Q: The target is an Lrp/AsnC family transcriptional regulator from Alphaproteobacteria: MPDPACPGAVERNFVQLDKRDLKILHELQADNTITYRELANRVALSPSACVARVKQLEDQGYILGYHAAIAIERVRPTFVMVAEVSMASHVPDDLAQFDALLISMPEVIEVLRVNGPFDYIVKFLLSDVREWQGFAHRLLAPQNRVEKMVSHVVMQELKPFRGYPIPQR

The starting binder is an antibody Fv: VH: EVQLVQSGAEVKKPGASVKVSCKASGYTSNLLRRHWVRQAPGQGLEWIGGIITTIGSTIYRRKFQGRVTMTADTSTSTVYMELSSLRSEDTAVYYCARRTLTILAYWGQGTLVTVSS VL: DVQVTQSPSSLSASVGDRVTITCRSSQSLQNSRGYNALSWYLHKPGKAPQLLIYEASLRASGVPDRFSGSGSGTDFTLTISSLQPEDFATYYCMQIFTPRLTFGQGTKVEIK

Computed backbone of the complex, before any changes:
Amino acid sequence: MPDPACPGAVERNFVQLDKRDLKILHELQADNTITYRELANRVALSPSACVARVKQLEDQGYILGYHAAIAIERVRPTFVMVAEVSMASHVPDDLAQFDALLISMPEVIEVLRVNGPFDYIVKFLLSDVREWQGFAHRLLAPQNRVEKMVSHVVMQELKPFRGYPIPQR
Amino acid sequence: EVQLVQSGAEVKKPGASVKVSCKASGYTSNLLRRHWVRQAPGQGLEWIGGIITTIGSTIYRRKFQGRVTMTADTSTSTVYMELSSLRSEDTAVYYCARRTLTILAYWGQGTLVTVSS
Amino acid sequence: DVQVTQSPSSLSASVGDRVTITCRSSQSLQNSRGYNALSWYLHKPGKAPQLLIYEASLRASGVPDRFSGSGSGTDFTLTISSLQPEDFATYYCMQIFTPRLTFGQGTKVEIK
């Protein structure tokens, strides 16, 4: 019987993934070059059942896409910064303009709007400190209404993102 | 069930361009990789190229390099294939398809493009 | 670019006949895990191509068991054990091992 304080709990059936779906997500996150034959063997389903389930997971938005993990430091010069950004204005239009600015910048590789003492955590991939200085001047231009920006050079990436922990059932 | 719905038939003159659309019905911007395949009358199936819709990365068959452009509009779940400098041998039915791991899993209904003077 | 070559280009057969179509690749389609990235498609005029066989030998959902695929590396075979009236179509192999996909030239199966 559903808890009356959680009236939506009964209506979440489309988000209920079974044990095999979770295992498929785990395998695909670890190796998206896997074949249906290998996937079927690992998740204890027929290949045709795996085809159907992967199609459904894609169609329902559980799988957003497939990407290579790139050792970017072997490809180009890398200088990684993380900035804490506080805005002078919290008017929705001003925030939306700054959101759009950050999203438009290819040097910005991750943007999180957060609660607490500042408004954004922004991660940048740049070539060197001189590029950062120029980039920082652009962000701090008066029209962007940034009150404060505290930047941090990433000294070492100890645990890069390698995927989400997928629950088991 | 997911469907890929393509734009309607087109008649073009030699030297013109054609732009065919392929919309995924019933779902949104999590499109993966879309491929284009054609069949000219009396000929076999021919792969033209593909696009990764979330990043816009493309790869084309070398024969079409320089004449084909594939683009995506993730807000409408639509991909486009534009073929320029049309010749009579470009008359064909053009199909879009979605790749799922090792298969082309979903296919559009096809778009007839006729190039005639 | 990987070339795939089908044989024969056409054949005539009667209902009930066993039909064999071959596909040869210019390079191995076998990945490091031993799986083969080769598919077979059926195509009829006015309809989208239909997947029959994937990963060399796996039958797609809803495909009758008279269709079978075999082979590895560079040499692959599609077999129709007992040809039916609806099986008159053109058959294509396709490699999906490399980023640029390649179809074979096709094999037209006609009624005798």

Where do they meet?

A: On a patch of target helices and loops. Heavy CDR-H3 lies against target Tyr36 and reaches the acidic Glu58 and Asp59, while the light chain gathers around target Thr35 to Glu38. Numbering is sequential along each chain, not by an antibody scheme. All structures and mutation effects here are computed predictions, not measurements.

Q: With that Fv as the template, what does light Tyr35Trp + Glu55Tyr do to affinity?

A: It lowers predicted affinity. In the template, light Tyr35 rests against target Thr35, Arg37 and Glu38, and light Glu55 hydrogen-bonds to the backbone of target Tyr36 and Arg37. Larger rings may not fit there, but the mutant cannot be placed reliably.

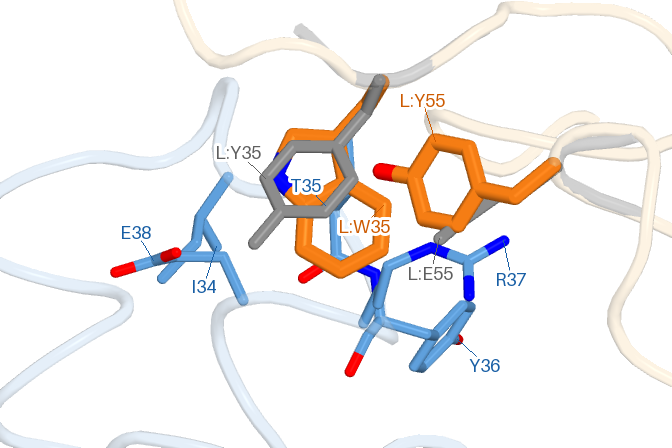
Light Tyr35Trp + Glu55Tyr is overlaid on the template's pose, with old side chains gray, new ones orange and target Ile34 to Glu38 blue. Each close-up shows one of several predicted models, with close polar atoms joined by dashes; only those that persist from model to model count as bonds in the text.

Q: How does light Ser57Glu compare with the template?

A: It matches it closely in predicted affinity, so the template stays. This CDR-L2 position trades a hydrogen bond to target Arg37 for packing and a salt bridge. Pairing charges need not pay, since both must shed some water.

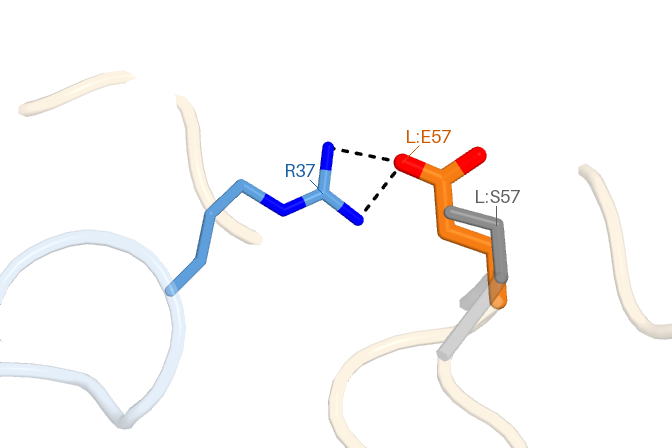
Light Ser57Glu is shown with target Arg37.

Q: Does heavy Tyr106Lys + light Tyr35Arg improve or worsen binding?

A: It worsens predicted binding. Heavy Tyr106 lies against target Lys55 and hydrogen-bonds to Asp59. Both mutations replace a packing ring with a positive charge, near target Lys55 and Arg37 respectively. Repulsion is plausible, though no dependable pose confirms it.

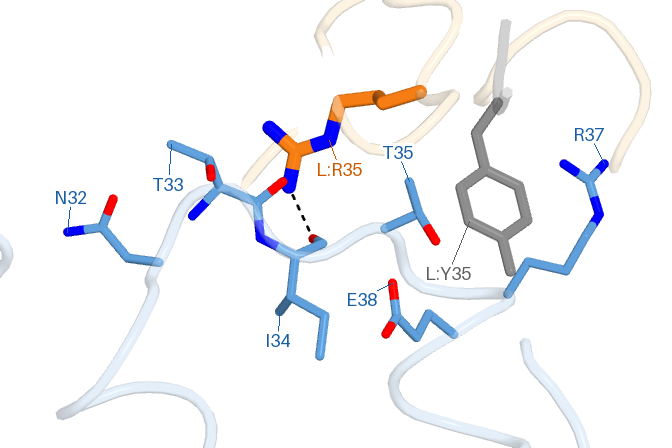
Light Tyr35Arg is shown with target Thr35, Arg37 and Glu38.

Q: Is heavy Arg98Leu + light Ser57Gly affinity-enhancing, affinity-reducing or neutral?

A: Affinity-reducing, by prediction. Heavy Arg98 in CDR-H3 forms salt bridges with target Glu58 and Asp59, which leucine cannot do, and glycine lacks serine's hydroxyl for target Arg37. The mutant's placement is uncertain, and either loss could matter.

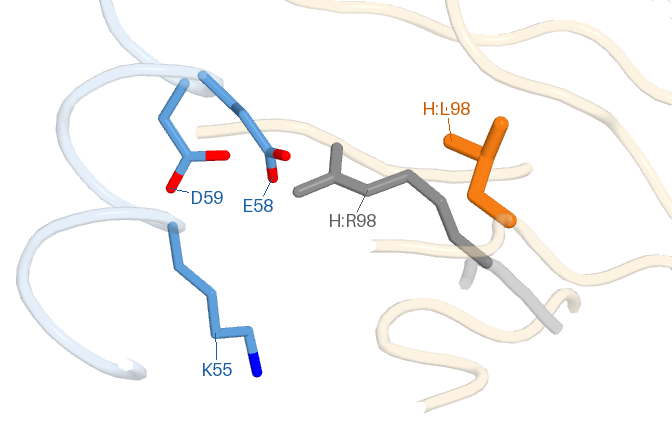
Heavy Arg98Leu is shown with target Lys55, Glu58 and Asp59.

Q: What does heavy Asn30Tyr + light Leu58Gln do to affinity?

A: It is expected to lower it. Heavy Asn30 in CDR-H1 hydrogen-bonds to the backbone of target Ile63, and light Leu58 in CDR-L2 leans on target Arg37 and Pro47. Added bulk or polarity may disturb these contacts, but no clear pose emerges.

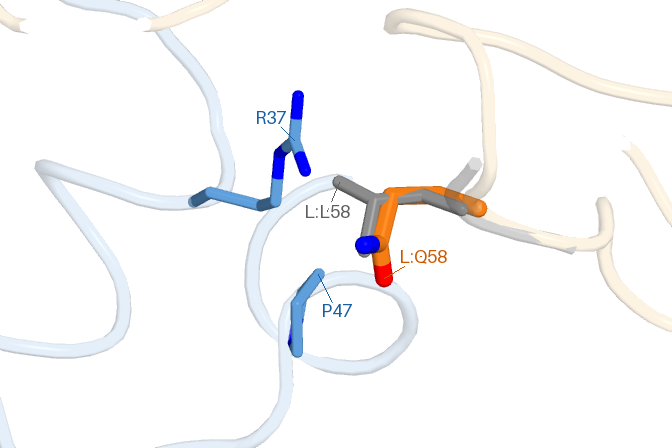
Light Leu58Gln is shown with target Arg37 and Pro47.

Q: How does heavy Thr100Ser + light Arg33Lys compare with the template?

A: It far outperforms it in predicted affinity and becomes the template. Heavy Ser100 in CDR-H3 gives up threonine's packing on target Val54 and Glu58, keeps the hydrogen bonds to Tyr36 and Glu58, and adds another to Tyr36. Dropping the methyl may let the hydroxyl settle better. Light Lys33 in CDR-L1 loses arginine's salt bridge to target Asp31 and stays near the like-charged Arg42. Neither mutation can take sole credit.

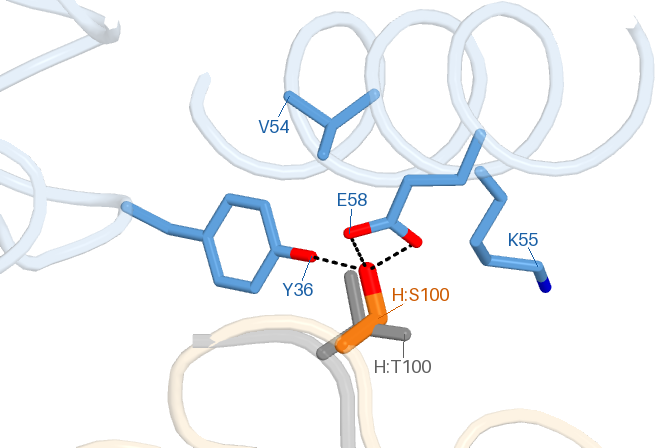
Heavy Thr100Ser is shown with target Tyr36, Val54 and Glu58.

Q: Does light Ala37Leu improve or worsen binding?

A: It improves modelled binding and is carried forward. The CDR-L1 alanine has no steady target contact, whereas leucine grazes target Thr35, and light Lys33 now packs against target Glu38. With so little direct contact, leucine may act by supporting nearby loops.

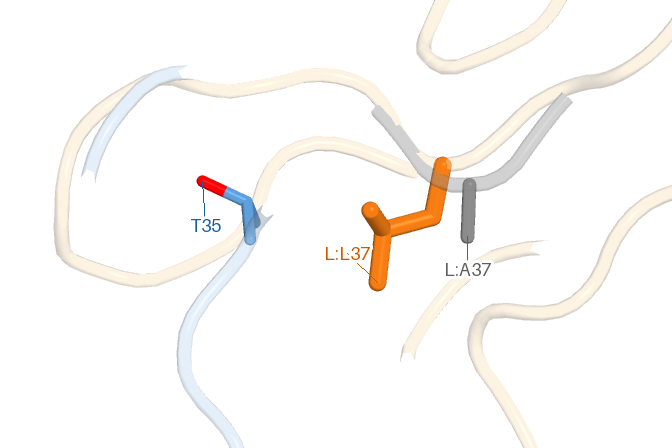
Light Ala37Leu is shown with target Thr35.

Q: How would you classify heavy Ser29Val + Arg98Gly?

A: As strongly affinity-reducing in the prediction. Heavy position 29 loses its faint touch on target Glu58, Ile63 and Leu64. Heavy Gly98 removes a like charge near target Lys55, but also the salt bridges to Glu58 and Asp59, and a new hydrogen bond from heavy Tyr106 to target Glu58 does not compensate. The bridges are the likelier cause, although heavy Arg98 is not changed alone.

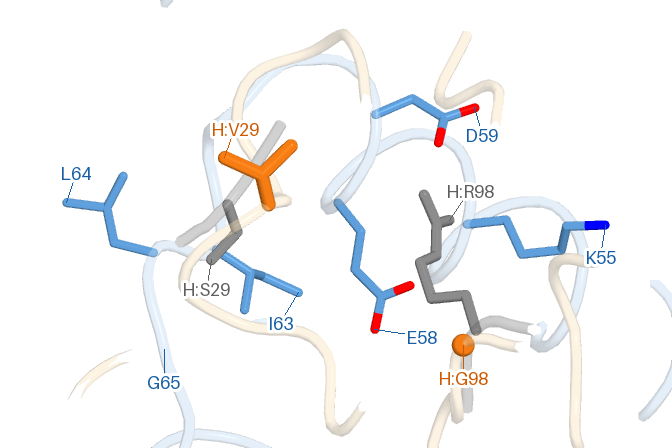
Heavy Ser29Val + Arg98Gly is shown with target Lys55, Glu58, Asp59, Ile63 and Leu64.

Q: What does heavy Thr102Met + light Glu55Arg do to affinity?

A: It sharply lowers predicted affinity. Heavy Thr102 sits against target Thr35, and in this template light Glu55 adds a salt bridge with target Arg37 to its backbone bonds. Arginine reverses that charge and methionine needs more room. Without a trustworthy pose, both explanations remain inferences.

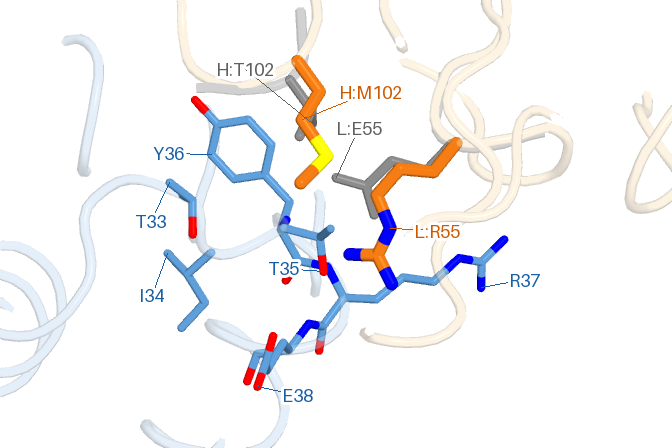
Heavy Thr102Met + light Glu55Arg is overlaid on the template's pose beside target Thr33 to Glu38.

Q: How does heavy Leu101Phe compare with the template?

A: It falls far short in predicted affinity. Both side chains contact target Leu28, Tyr36 and Tyr66, and light Lys33 even gains a salt bridge to target Asp31, so the contacts do not explain the drop. A rigid ring may fit this hydrophobic pocket less well.

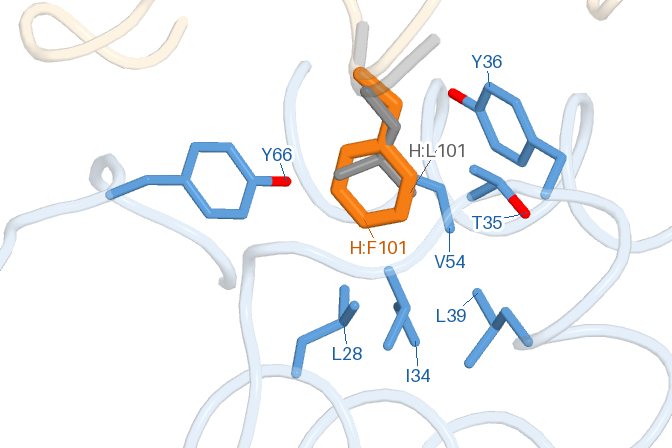
Heavy Leu101Phe is shown with target Leu28, Tyr36 and Tyr66.

Q: Does heavy Arg34Met + light Ser57Asp improve or worsen binding?

A: It improves computed binding, and both mutations join the template. Light Asp57 turns the hydrogen bond with target Arg37 into a salt bridge. Heavy position 34 in CDR-H1 has no steady target contact before or after, though nearby heavy Leu32 gains packing on target Leu64 and loses it on Tyr66. Since glutamate at light 57 also makes the bridge without benefit, the gain may reflect aspartate's shorter reach, an indirect effect of methionine, or both.

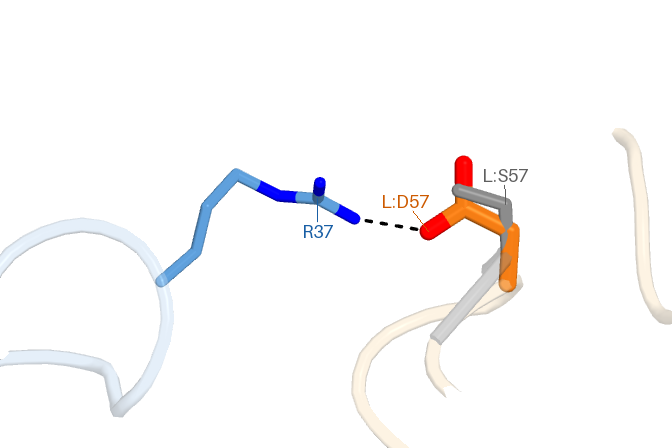
Light Ser57Asp is shown with target Arg37.

Q: Is heavy Arg33Ser + light Glu55Tyr affinity-enhancing, affinity-reducing or neutral?

A: It is predicted to be strongly affinity-reducing. Heavy Arg33 in CDR-H1 lies against target Tyr66, which serine may be too short to reach. Tyrosine probably cannot reproduce light Glu55's hold on the target backbone, though the mutant's contacts are unresolved.

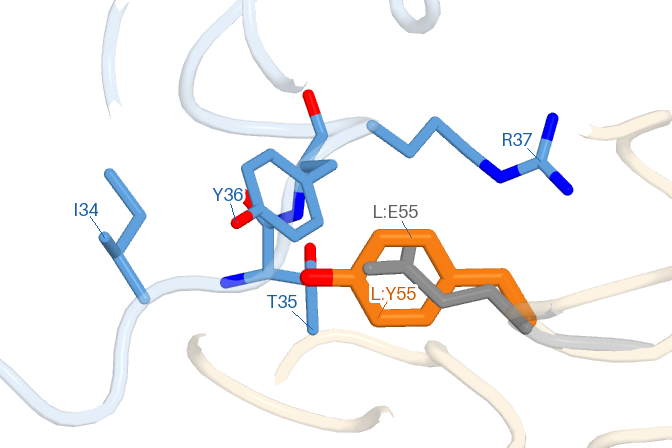
Light Glu55Tyr is overlaid on the template's pose beside target Ile34 to Arg37.

Q: What does light Tyr54Val do to affinity?

A: It lowers modelled affinity. This framework tyrosine touches target Tyr36 and Val51, while valine reaches only Tyr36. The ring's length appears useful for spanning them.

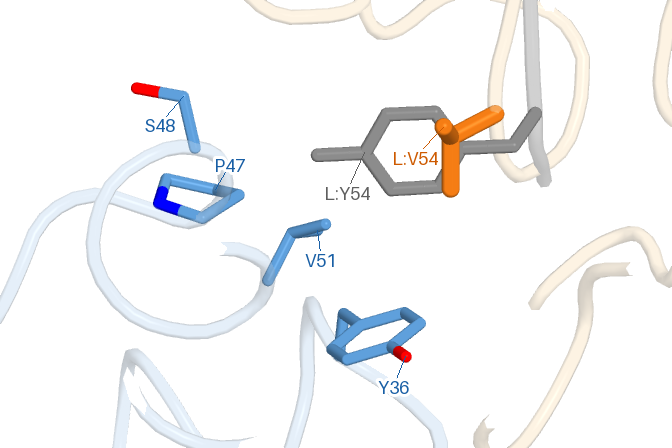
Light Tyr54Val is shown with target Tyr36 and Val51.

Q: How does heavy Thr28Asn + light Glu55Leu compare with the template?

A: Its predicted affinity falls far short. Heavy Thr28 in CDR-H1 hydrogen-bonds to the backbone of target Asp59 and Gln60, a geometry asparagine may not match. Leucine at light 55 is close to glutamate in size, but its side chain cannot hydrogen-bond. No reliable pose separates these effects.

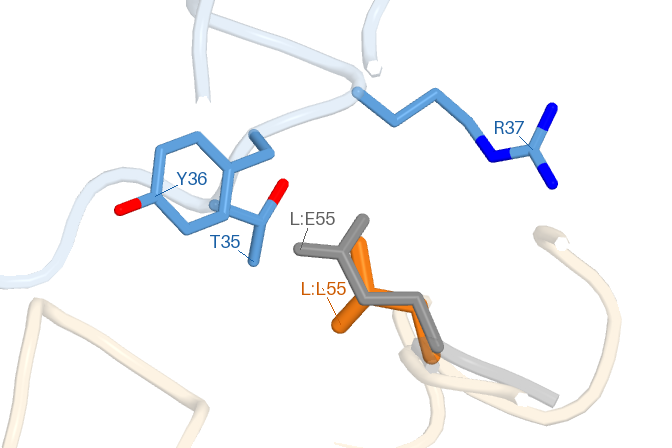
Light Glu55Leu is shown with target Thr35, Tyr36 and Arg37.

Q: Does heavy Ile103Val + light Leu58Lys improve or worsen binding?

A: It greatly worsens predicted binding. Valine trims a CDR-H3 side chain that rests on target Tyr36, and lysine brings positive charge to where light Leu58 meets target Arg37 and Pro47. Lost packing and repulsion are both plausible, but the mutant's position is uncertain.

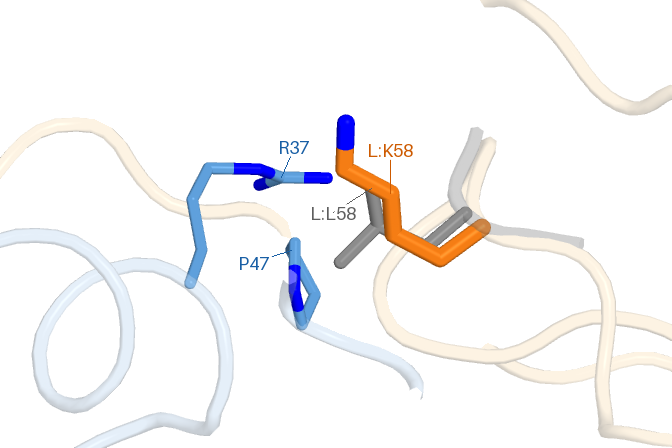
Light Leu58Lys is shown with target Arg37 and Pro47.

Q: Which design ranks best overall?

A: The one carrying heavy Arg34Met + Thr100Ser and light Arg33Lys + Ala37Leu + Ser57Asp. Its predicted binding is far better than the starting Fv's, with moderate confidence in the modelled interface.

Its sequence is: VH: EVQLVQSGAEVKKPGASVKVSCKASGYTSNLLRMHWVRQAPGQGLEWIGGIITTIGSTIYRRKFQGRVTMTADTSTSTVYMELSSLRSEDTAVYYCARRSLTILAYWGQGTLVTVSS VL: DVQVTQSPSSLSASVGDRVTITCRSSQSLQNSKGYNLLSWYLHKPGKAPQLLIYEADLRASGVPDRFSGSGSGTDFTLTISSLQPEDFATYYCMQIFTPRLTFGQGTKVEIK

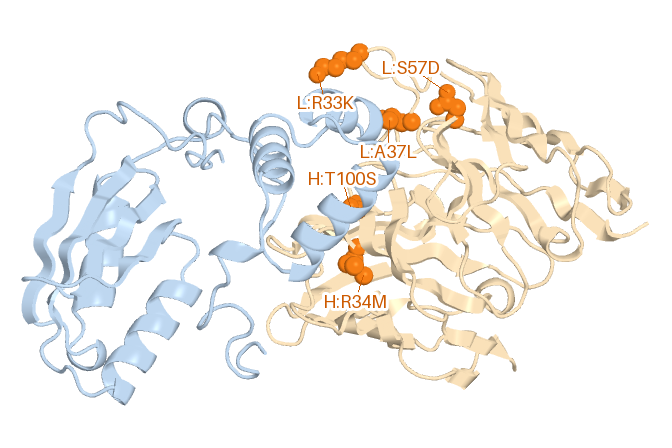
The final complex has the target in pale blue and the binder in pale orange, with side chains that differ from the start as orange spheres.

Q: What does this target want from a binder?

A: In the heavy chain, the predictions favor leucine at 101 for the pocket of target Leu28, Tyr36, Val54 and Tyr66, and arginine at 98 facing target Glu58 and Asp59. They also favor the small hydroxyl of heavy Ser100 between target Tyr36 and Glu58, paired with light Lys33. Heavy Ile103 and Tyr106 add packing, and heavy Thr28 bonds to the target backbone.

In the light chain, they favor glutamate at 55 for the backbone of target Tyr36 and Arg37, tyrosines at 35 and 54, and leucines at 37 and 58. Light Asp57, facing target Arg37, is favored together with heavy Met34.

They disfavor phenylalanine at heavy 101 and valine at light 54. Less certainly, because the evidence comes from paired mutations, they disfavor replacing heavy Arg98 or light Glu55, or placing positive charge beside target Arg37.